User: The target is a bacterial DUF7832 domain-containing protein: MAIDRIDWHSGAENFPADLPLEAGGTHIGMFIAWVINNNLEGVLHQTDSPESVGKVKSRQMTGTEFLIKECDEKFWEDDLNPEGFEFAKHYYESNAYYGDYEAALVTTEPTLYHVQDTWENYNKLSPYIDFAFKKWRKAKSKRWWQFW
The starting binder is a nanobody: EVQLVESGGGVVQPGRSLRLSCAASGFIFDYFAMHWVRQAPGKGLEWIGNIDSKGNTEYNPSLKSLVTISRDDSTNTLYLQMNSLRAEDTAIYYCARPPFGAVIGPSNIEYLQYWGKGTLVTVSS

Predicted structure:
């Protein structure tokens, strides 16, 4: 089951006609870059795409470029390890990620699709994701303790 | 976990009215446009309409006079009111949610991300 896909956005009625189709994937790619930088990518990528994983970590490849090259423009459960998928269900699929994405990056742009796929923008976004992940892990840990 | 659960289906006589509900959980309901789609036996998906986060509605022109979509953000519930039901309105009725940030319409309903299991409405004498 797909978590998100470029064509869900590039085929949407609100997609700007003046942008390349890949602009529908920038928000997806930013999350994937964070996943890889935090070692939450799925085993498939560790075994079949280790060079591209390394390029994302060294900032030679953006997460959007990885999404296109290695994920067929689709973000799937299997792109994540088990912890990464649990976090994505909590944060990405629940809409909390989009709130943070807009707050971090969509302050002066006409739409979220106009956000440029740059490491500068990633640096603005990643602290929001870091905070959400730390908070989620902490809450998960407290619930475990409460029942043991 | 995102969940959509339709209810209110059943067997109804022609000419009657019926209101369907869709209970939403696992996401911030009032941020999303919500859609109703139906599938008659042996037919493809037919978009009924949507209601955006501000309460504005858009309808399939062929159904516009027969249906009303509403939402209650305090209970995370989407509604479909159907009037003057006919046998041709027999179908499985689905509620659906788009990807965040995407505006989905009748030409691209395959891009609706989350779907309920549906509720069957049978219009029969």
């Amino acid at each position: 089951m797909a978590i998100d896909r470029i064509d869900w956005h590039s085929g949407a009625e609100n997609f700007p006609a003046d942008l390349p189709l890949e602009a529908g994937g920038t928000h997806i790619g930013m999350f994937i870059a964070w996943v890889i930088n935090n070692n939450l990518e799925g085993v498939l990528h560790q075994t079949d795409s280790p060079e591209s994983v390394g390029k994302v970590k060294s900032r030679q490849m953006t997460g959007t470029e990885f999404l296109i090259k290695e994920c067929d423009e689709k973000f799937w459960e299997d792109d994540l390890n088990p912890e990464g998928f649990e976090f994505a269900k909590h944060y990405y699929e629940s809409n909390a990620y989009y709130g943070d994405y807009e707050a971090a990056l969509v302050t002066t742009e006409p739409t979220l699709y106009h956000v440029q796929d740059t490491w500068e923008n990633y640096n603005k976004l990643s602290p929001y994701i870091d905070f959400a992940f730390k908070k989620w892990r902490k809450a998960k840990s407290k619930r475990w303790w409460q029942f043991w | 976990e995102v969940q959509l659960v339709e209810s209110g289906g059943g067997v109804v006589q022609p000419g009657r009215s019926l209101r369907l509900s869709c209970a939403a959980s696992g996401f911030i309901f009032d941020y999303f446009a919500m859609h109703w789609v139906r599938q008659a036996p042996g037919k493809g998906l037919e978009w009924i309409g949507n209601i955006d986060s501000k309460g504005n509605t858009e309808y399939n022109p062929s159904l516009k006079s027969l249906v009303t979509i509403s939402r209650d953000d305090s209970t995370n519930t989407l509604y479909l009111q159907m009037n003057s039901l006919r046998a041709e309105d027999t179908a499985i009725y689905y509620c659906a949610r788009p990807p965040f940030g995407a505006v989905i319409g009748p030409s691209n309903i395959e891009y609706l991300q989350y779907w309920g299991k549906g509720t069957l409405v049978t219009v029969s004498s």
Where do they meet?

Reply: The site is largely helical. The binder's CDR3 loop meets target Ile3, Trp8, Gly11, Glu13 and Asn14, and also reaches Glu93, Tyr98, Glu102 and Tyr113. CDR1 rests against target Ser94 and Asn95. Numbering is sequential along each chain, not an antibody scheme. Nothing here is measured; structures and outcomes alike are computed predictions.

User: Does F100M, in CDR3, undermine what the starting design does well?

Reply: No, it is predicted to keep pace. Binder Phe100 lies against target Tyr98 and Glu102, but the variant with flexible methionine cannot be placed reliably, so contacts cannot explain the tie. The starting design remains the baseline.

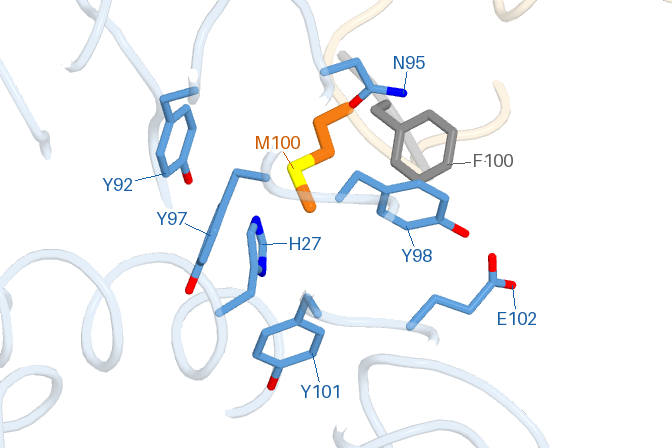
F100M, with the old side chain gray, the new one orange and target residues, including Tyr98 and Glu102, blue. Each close-up shows one of several predicted models, with close polar atoms joined by dashes; the text counts only contacts that most of the models share.

User: Pick the word for the S53K variant's predicted binding: stronger or weaker?

Reply: Stronger. In CDR2, Ser53 has no lasting target contact, whereas the longer, positive lysine hydrogen-bonds to target Tyr98 and forms a salt bridge with Glu102, a plausible source of the gain. Binder Tyr31 also meets target Tyr98 and Gly99, although target Glu13 loses its bond to binder Gly105 and now lies near binder Glu58. S53K joins the baseline.

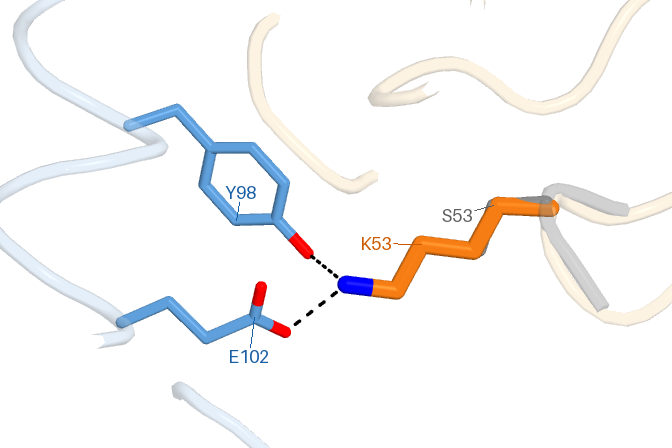
S53K beside target Tyr98 and Glu102, with the old binder laid onto the new pose.

User: True or false: the F27Y variant is modelled to bind less tightly than the baseline.

Reply: False; predicted binding is roughly equal. In CDR1, Phe27 only grazes target Ser94, and tyrosine sits more fully against it. Binder Pro99 gains contact with target His9, and binder Tyr114 bonds to target Glu93, without evident benefit. Phe27 stays.

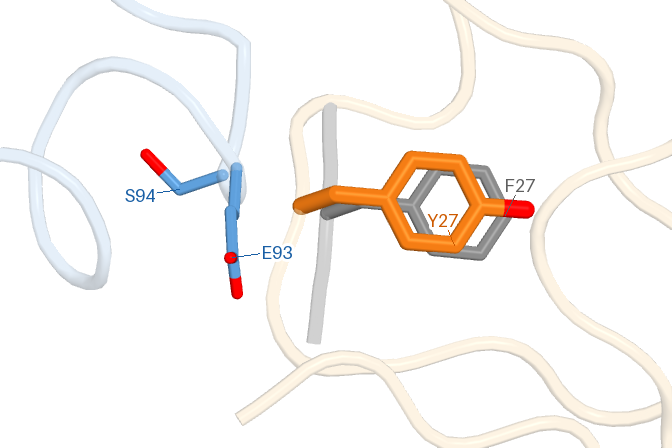
F27Y with target Glu93 and Ser94.

User: Evaluate how V103I compares with the baseline.

Reply: It probably outperforms it. Either CDR3 residue hydrogen-bonds through its backbone to target Glu13 and Asn14 and rests against Asn14. Elsewhere, binder Pro99 meets target His9 and binder Tyr114 bonds to target Glu93, while binder Phe100 loses a backbone bond to His9. Isoleucine keeps valine's branching and adds a carbon, perhaps adjusting how the loop sits. V103I is carried forward.

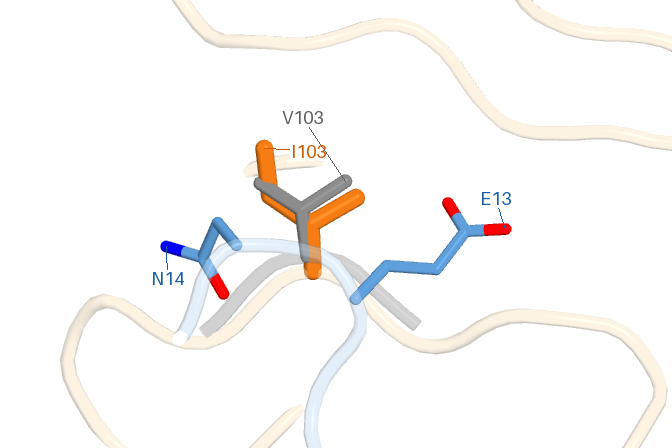
V103I with target Glu13 and Asn14.

User: True or false: N108S changes predicted binding very little.

Reply: False; modelled binding deteriorates. Asn108 in CDR3 hydrogen-bonds to the backbone of target Gly11. Serine hardly reaches that residue and is probably too short to supply the bond. Asn108 stays.

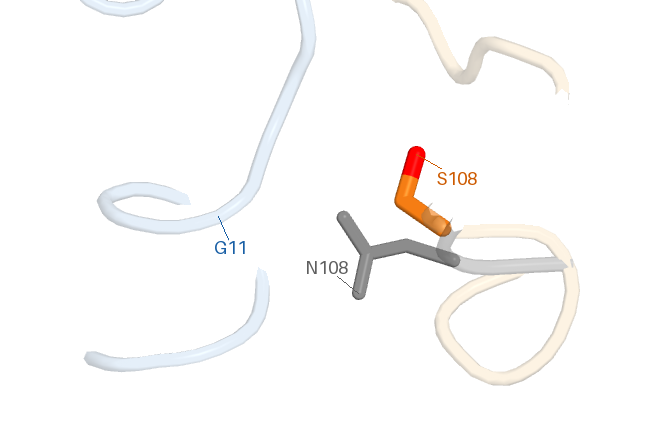
N108S with target Gly11.

User: Say we engineer E58K into the binder. Gain, loss or no real change?

Reply: No real change is predicted. Glu58 in CDR2 sits near target Glu13, also negative, and lysine turns that pairing into a salt bridge. Binder Phe100 also trades packing against target His9 for a backbone bond. Water may screen the charges enough that reversing one matters little. The baseline keeps Glu58.

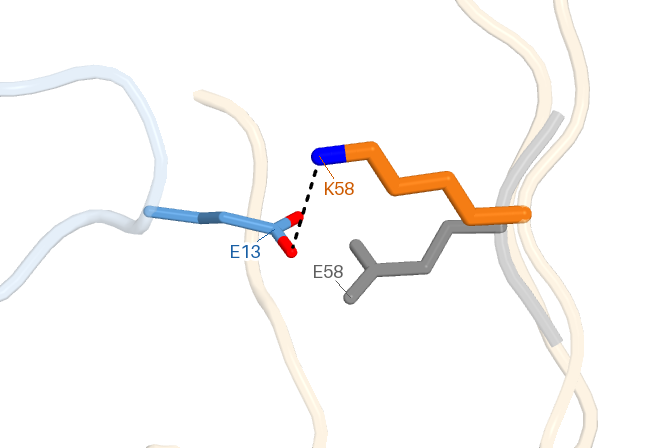
E58K with target Glu13.

User: Does F100Y undermine what the baseline does well?

Reply: Yes, it is predicted to undermine it. In this baseline, binder Phe100 nestles among target His9, His27, Tyr92, Tyr97, Tyr98, Tyr101 and Leu112. Tyrosine keeps only Tyr98 and Leu112 of these, while touching and hydrogen-bonding to Glu102. Binder Tyr31 and Lys53 also lose their hold on target Tyr98. The added hydroxyl seems ill suited to this largely aromatic pocket, and Phe100 stays.

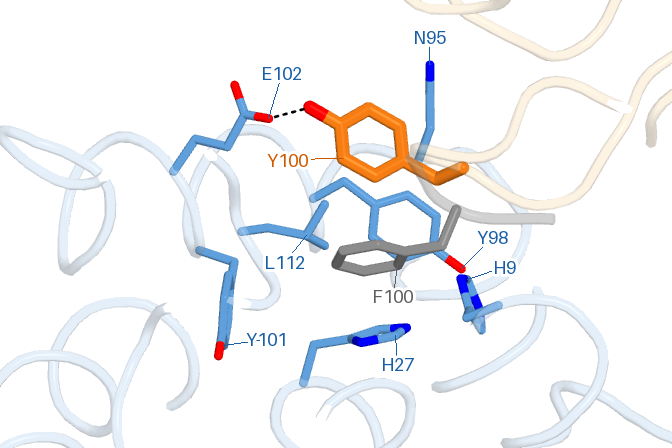
F100Y with target residues including His27, Tyr98, Glu102 and Leu112.

User: Stronger or weaker: which describes the F32S variant's predicted binding?

Reply: Stronger, by a large margin. Phe32 in CDR1 lies against target Asn95, which serine only brushes. Binder Tyr31 now meets Asn95, and binder Tyr114 settles against target Glu93. Removing a bulky ring may let other residues fit this polar patch better. F32S enters the baseline.

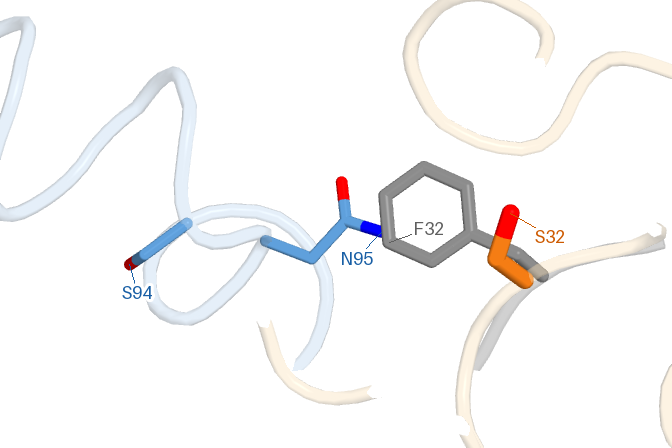
F32S with target Ser94 and Asn95.

User: True or false: the Y31P variant is expected to bind less tightly than the baseline.

Reply: True, far less tightly in the prediction. Tyr31 in CDR1 spans target Asn95, Tyr98 and Gly99, while proline makes no persistent contact. Binder Lys53 also loses its bonds to target Tyr98 and Glu102. Proline removes a broad ring and constrains the backbone, and either could contribute. Tyr31 stays.

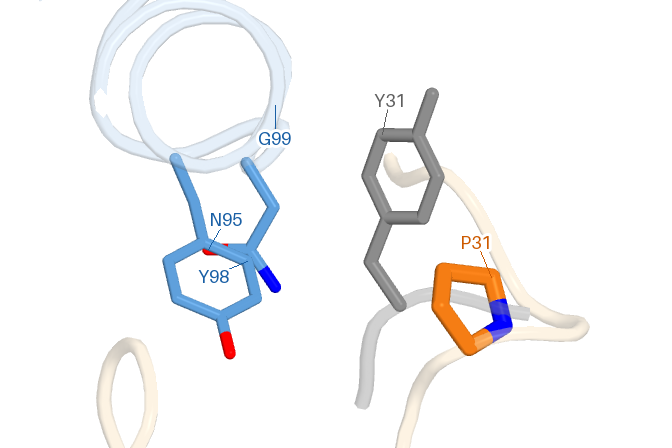
Y31P with target Asn95, Tyr98 and Gly99.

User: Evaluate R97H against the baseline.

Reply: It probably underperforms. Arg97 in CDR3 hydrogen-bonds to the backbone of target Glu93, whereas histidine merely skims Asn95, apparently lacking the reach. Binder Tyr114 also loses its packing against Glu93, and a new bond from binder Ser32 to target Asn95 does not compensate. Arg97 stays.

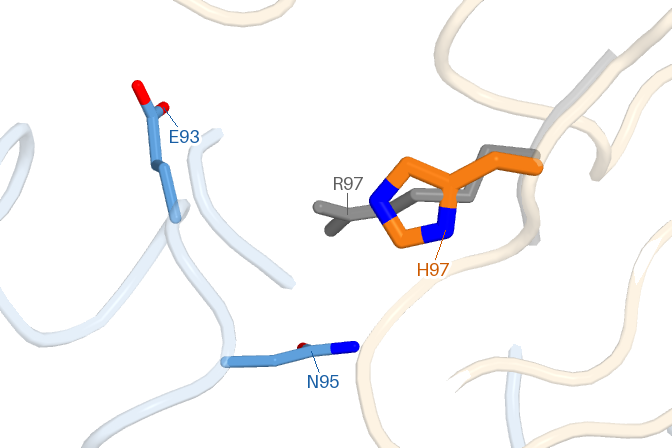
R97H with target Glu93 and Asn95.

User: True or false: P99W makes little difference to predicted binding.

Reply: False; computed binding worsens. Pro99 in CDR3 fits against target Trp8 and His9. Tryptophan touches target Ile3, Trp8, Tyr92 and Glu93 and bonds to the Ile3 backbone, but gives up His9. Binder Gln113 loses its own bond to Ile3, and binder Ile28 shifts from target Ala96 to Asn95. The large ring may gain its contacts at the expense of the surrounding fit. Pro99 stays.

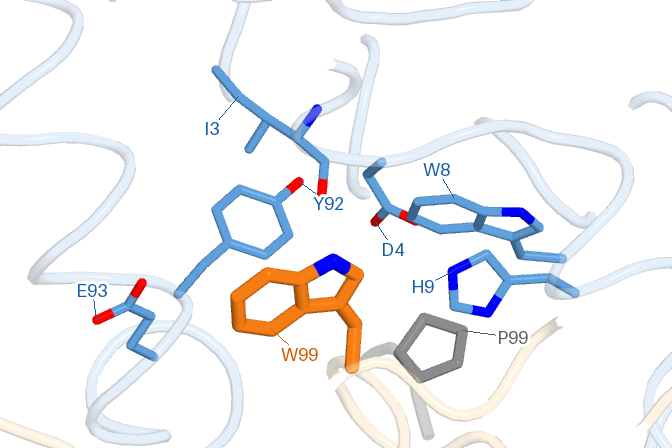
P99W with target residues including Ile3, Trp8, His9, Tyr92 and Glu93.

User: Suppose we introduce P106T. Gain, loss or no real change?

Reply: A large predicted loss. Both residues at this CDR3 position make only glancing contact with target Glu13, so the contacts do not explain it. Proline's rigid ring may help hold the loop's shape. The change is dropped.

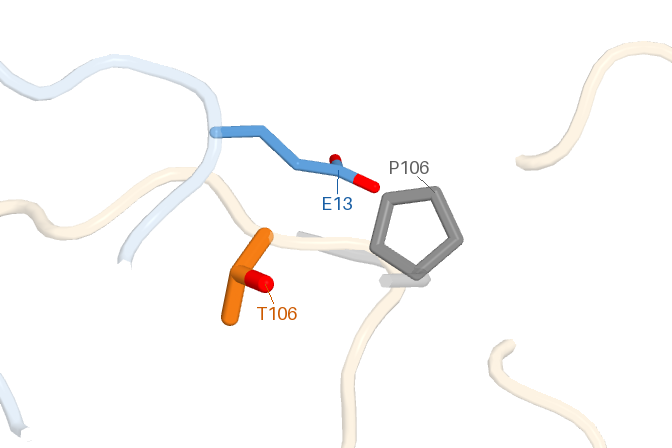
P106T near target Glu13, with the old binder laid onto the new pose.

User: Does G26T undermine the baseline?

Reply: Yes, severely, according to the prediction. Glycine and threonine at this CDR1 position both scarcely reach target Ser94, leaving no explanation in the contacts. The loop might need backbone angles that glycine adopts more easily than a branched residue. Gly26 stays.

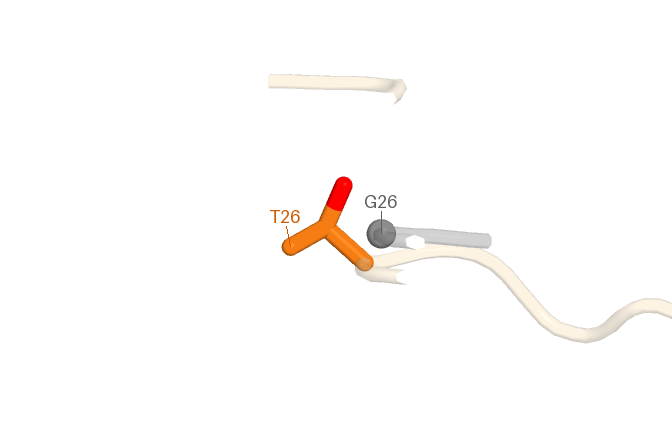
G26T, with no target residue close enough to be drawn.

User: Choose a word for the P99Y variant's modelled binding: stronger or weaker?

Reply: Weaker. Tyrosine keeps proline's contact with target Trp8 but exchanges His9 for Ile3. As with tryptophan, binder Gln113 loses its bond to target Ile3, and binder Ile28 moves from target Ala96 to Asn95. The shared pattern suggests that compact proline suits this CDR3 spot better than an aromatic ring. The baseline is unchanged.

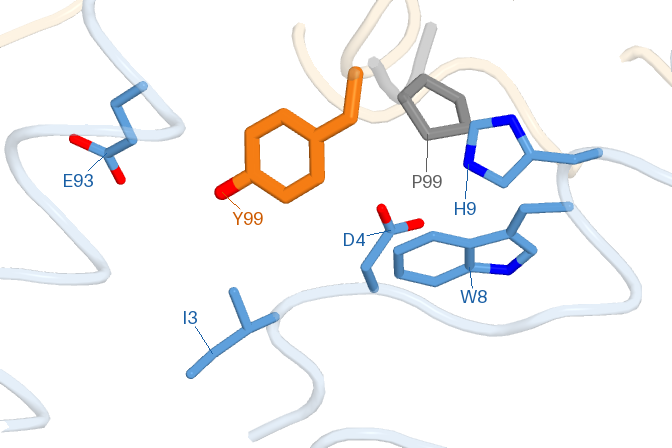
P99Y with target residues including Ile3, Trp8 and His9.

User: True or false: the K53S variant is predicted to bind less tightly than the baseline.

Reply: False; expected binding is about equal. Restoring serine in CDR2 removes the hydrogen bond to target Tyr98 and the salt bridge with Glu102, and binder Tyr114 loses its packing against target Glu93. Lysine's benefit seems to depend on context, perhaps fading once Ile103 and Ser32 are present. With no improvement, Lys53 stays.

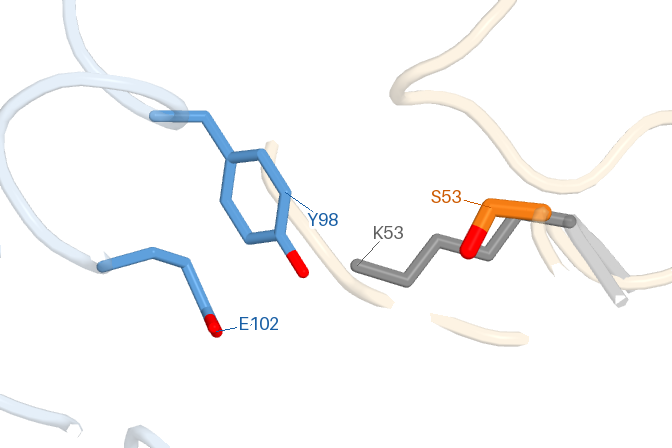
K53S with target Tyr98 and Glu102.

User: Evaluate how G105D affects the binder.

Reply: It probably falls far short of the baseline. Gly105 in CDR3 just brushes target Glu13, while aspartate presses against it, bringing two acidic residues together. Binder Ile104 loses contact with target Ala12, and binder Tyr111 with target Gly11. Charge repulsion, added bulk or lost flexibility could each be responsible. Gly105 stays.

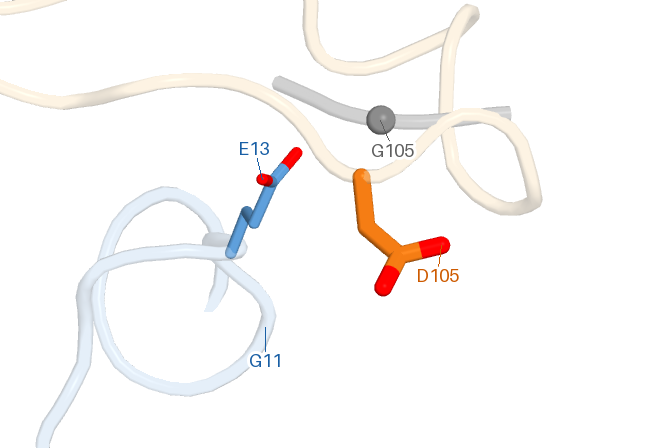
G105D with target Gly11 and Glu13.

User: True or false: A102I leaves predicted binding nearly unchanged.

Reply: False; modelled binding declines. Ala102 in CDR3 lightly touches target Trp8, His9, Ala12, Asn14 and Tyr113. Isoleucine sits more firmly against Trp8, His9 and Ala12, but binder Pro99, Phe100 and Ile104 lose contact with target His9, Tyr101 and Ala12, respectively. The larger side chain probably crowds its neighbours. Ala102 stays.

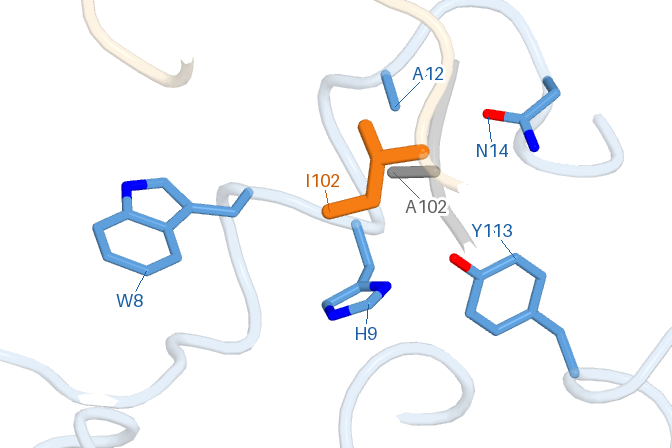
A102I with target Trp8, His9, Ala12, Asn14 and Tyr113.

User: Which design comes out best overall?

Reply: The variant carrying F32S, S53K and V103I, which is predicted to bind far better than the start and has a confidently modelled interface.
Its sequence is: EVQLVESGGGVVQPGRSLRLSCAASGFIFDYSAMHWVRQAPGKGLEWIGNIDKKGNTEYNPSLKSLVTISRDDSTNTLYLQMNSLRAEDTAIYYCARPPFGAIIGPSNIEYLQYWGKGTLVTVSS

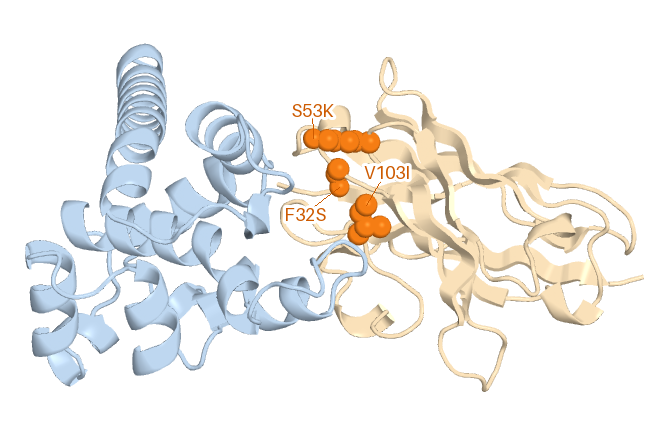
The whole final complex, with the target pale blue, the binder pale orange and the side chains changed by F32S, S53K and V103I as orange spheres.

User: What does this target want from a binder?

Reply: The predictions favor an interface carried mainly by CDR3. Binder Phe100 puts a nonpolar ring among target His27, Tyr92, Tyr97, Tyr98, Tyr101 and Leu112, while binder Pro99 and Tyr111 lie against target Trp8. The backbone at binder position 103 bonds to target Glu13 and Asn14, with isoleucine preferred to valine. Binder Arg97, Asn108 and Gln113 supply polar groups that reach the target backbone at Glu93, Gly11 and Ile3, respectively, and the shorter replacements tried at 97 and 108 fare worse.

In CDR1, the predictions favor aromatic Tyr31 across target Asn95, Tyr98 and Gly99, with a small serine beside it at binder position 32. In CDR2, Lys53 complements target Glu102 but appears dispensable in the final design, and a salt bridge from binder position 58 brings no clear gain.

They argue against a hydroxyl on the binder's Phe100 ring, aromatic bulk at 99, a large branched residue at 102 and proline at 31. They also favor keeping binder Gly26, Gly105 and Pro106: these hardly contact the target, yet the change tried at each brings a large predicted loss.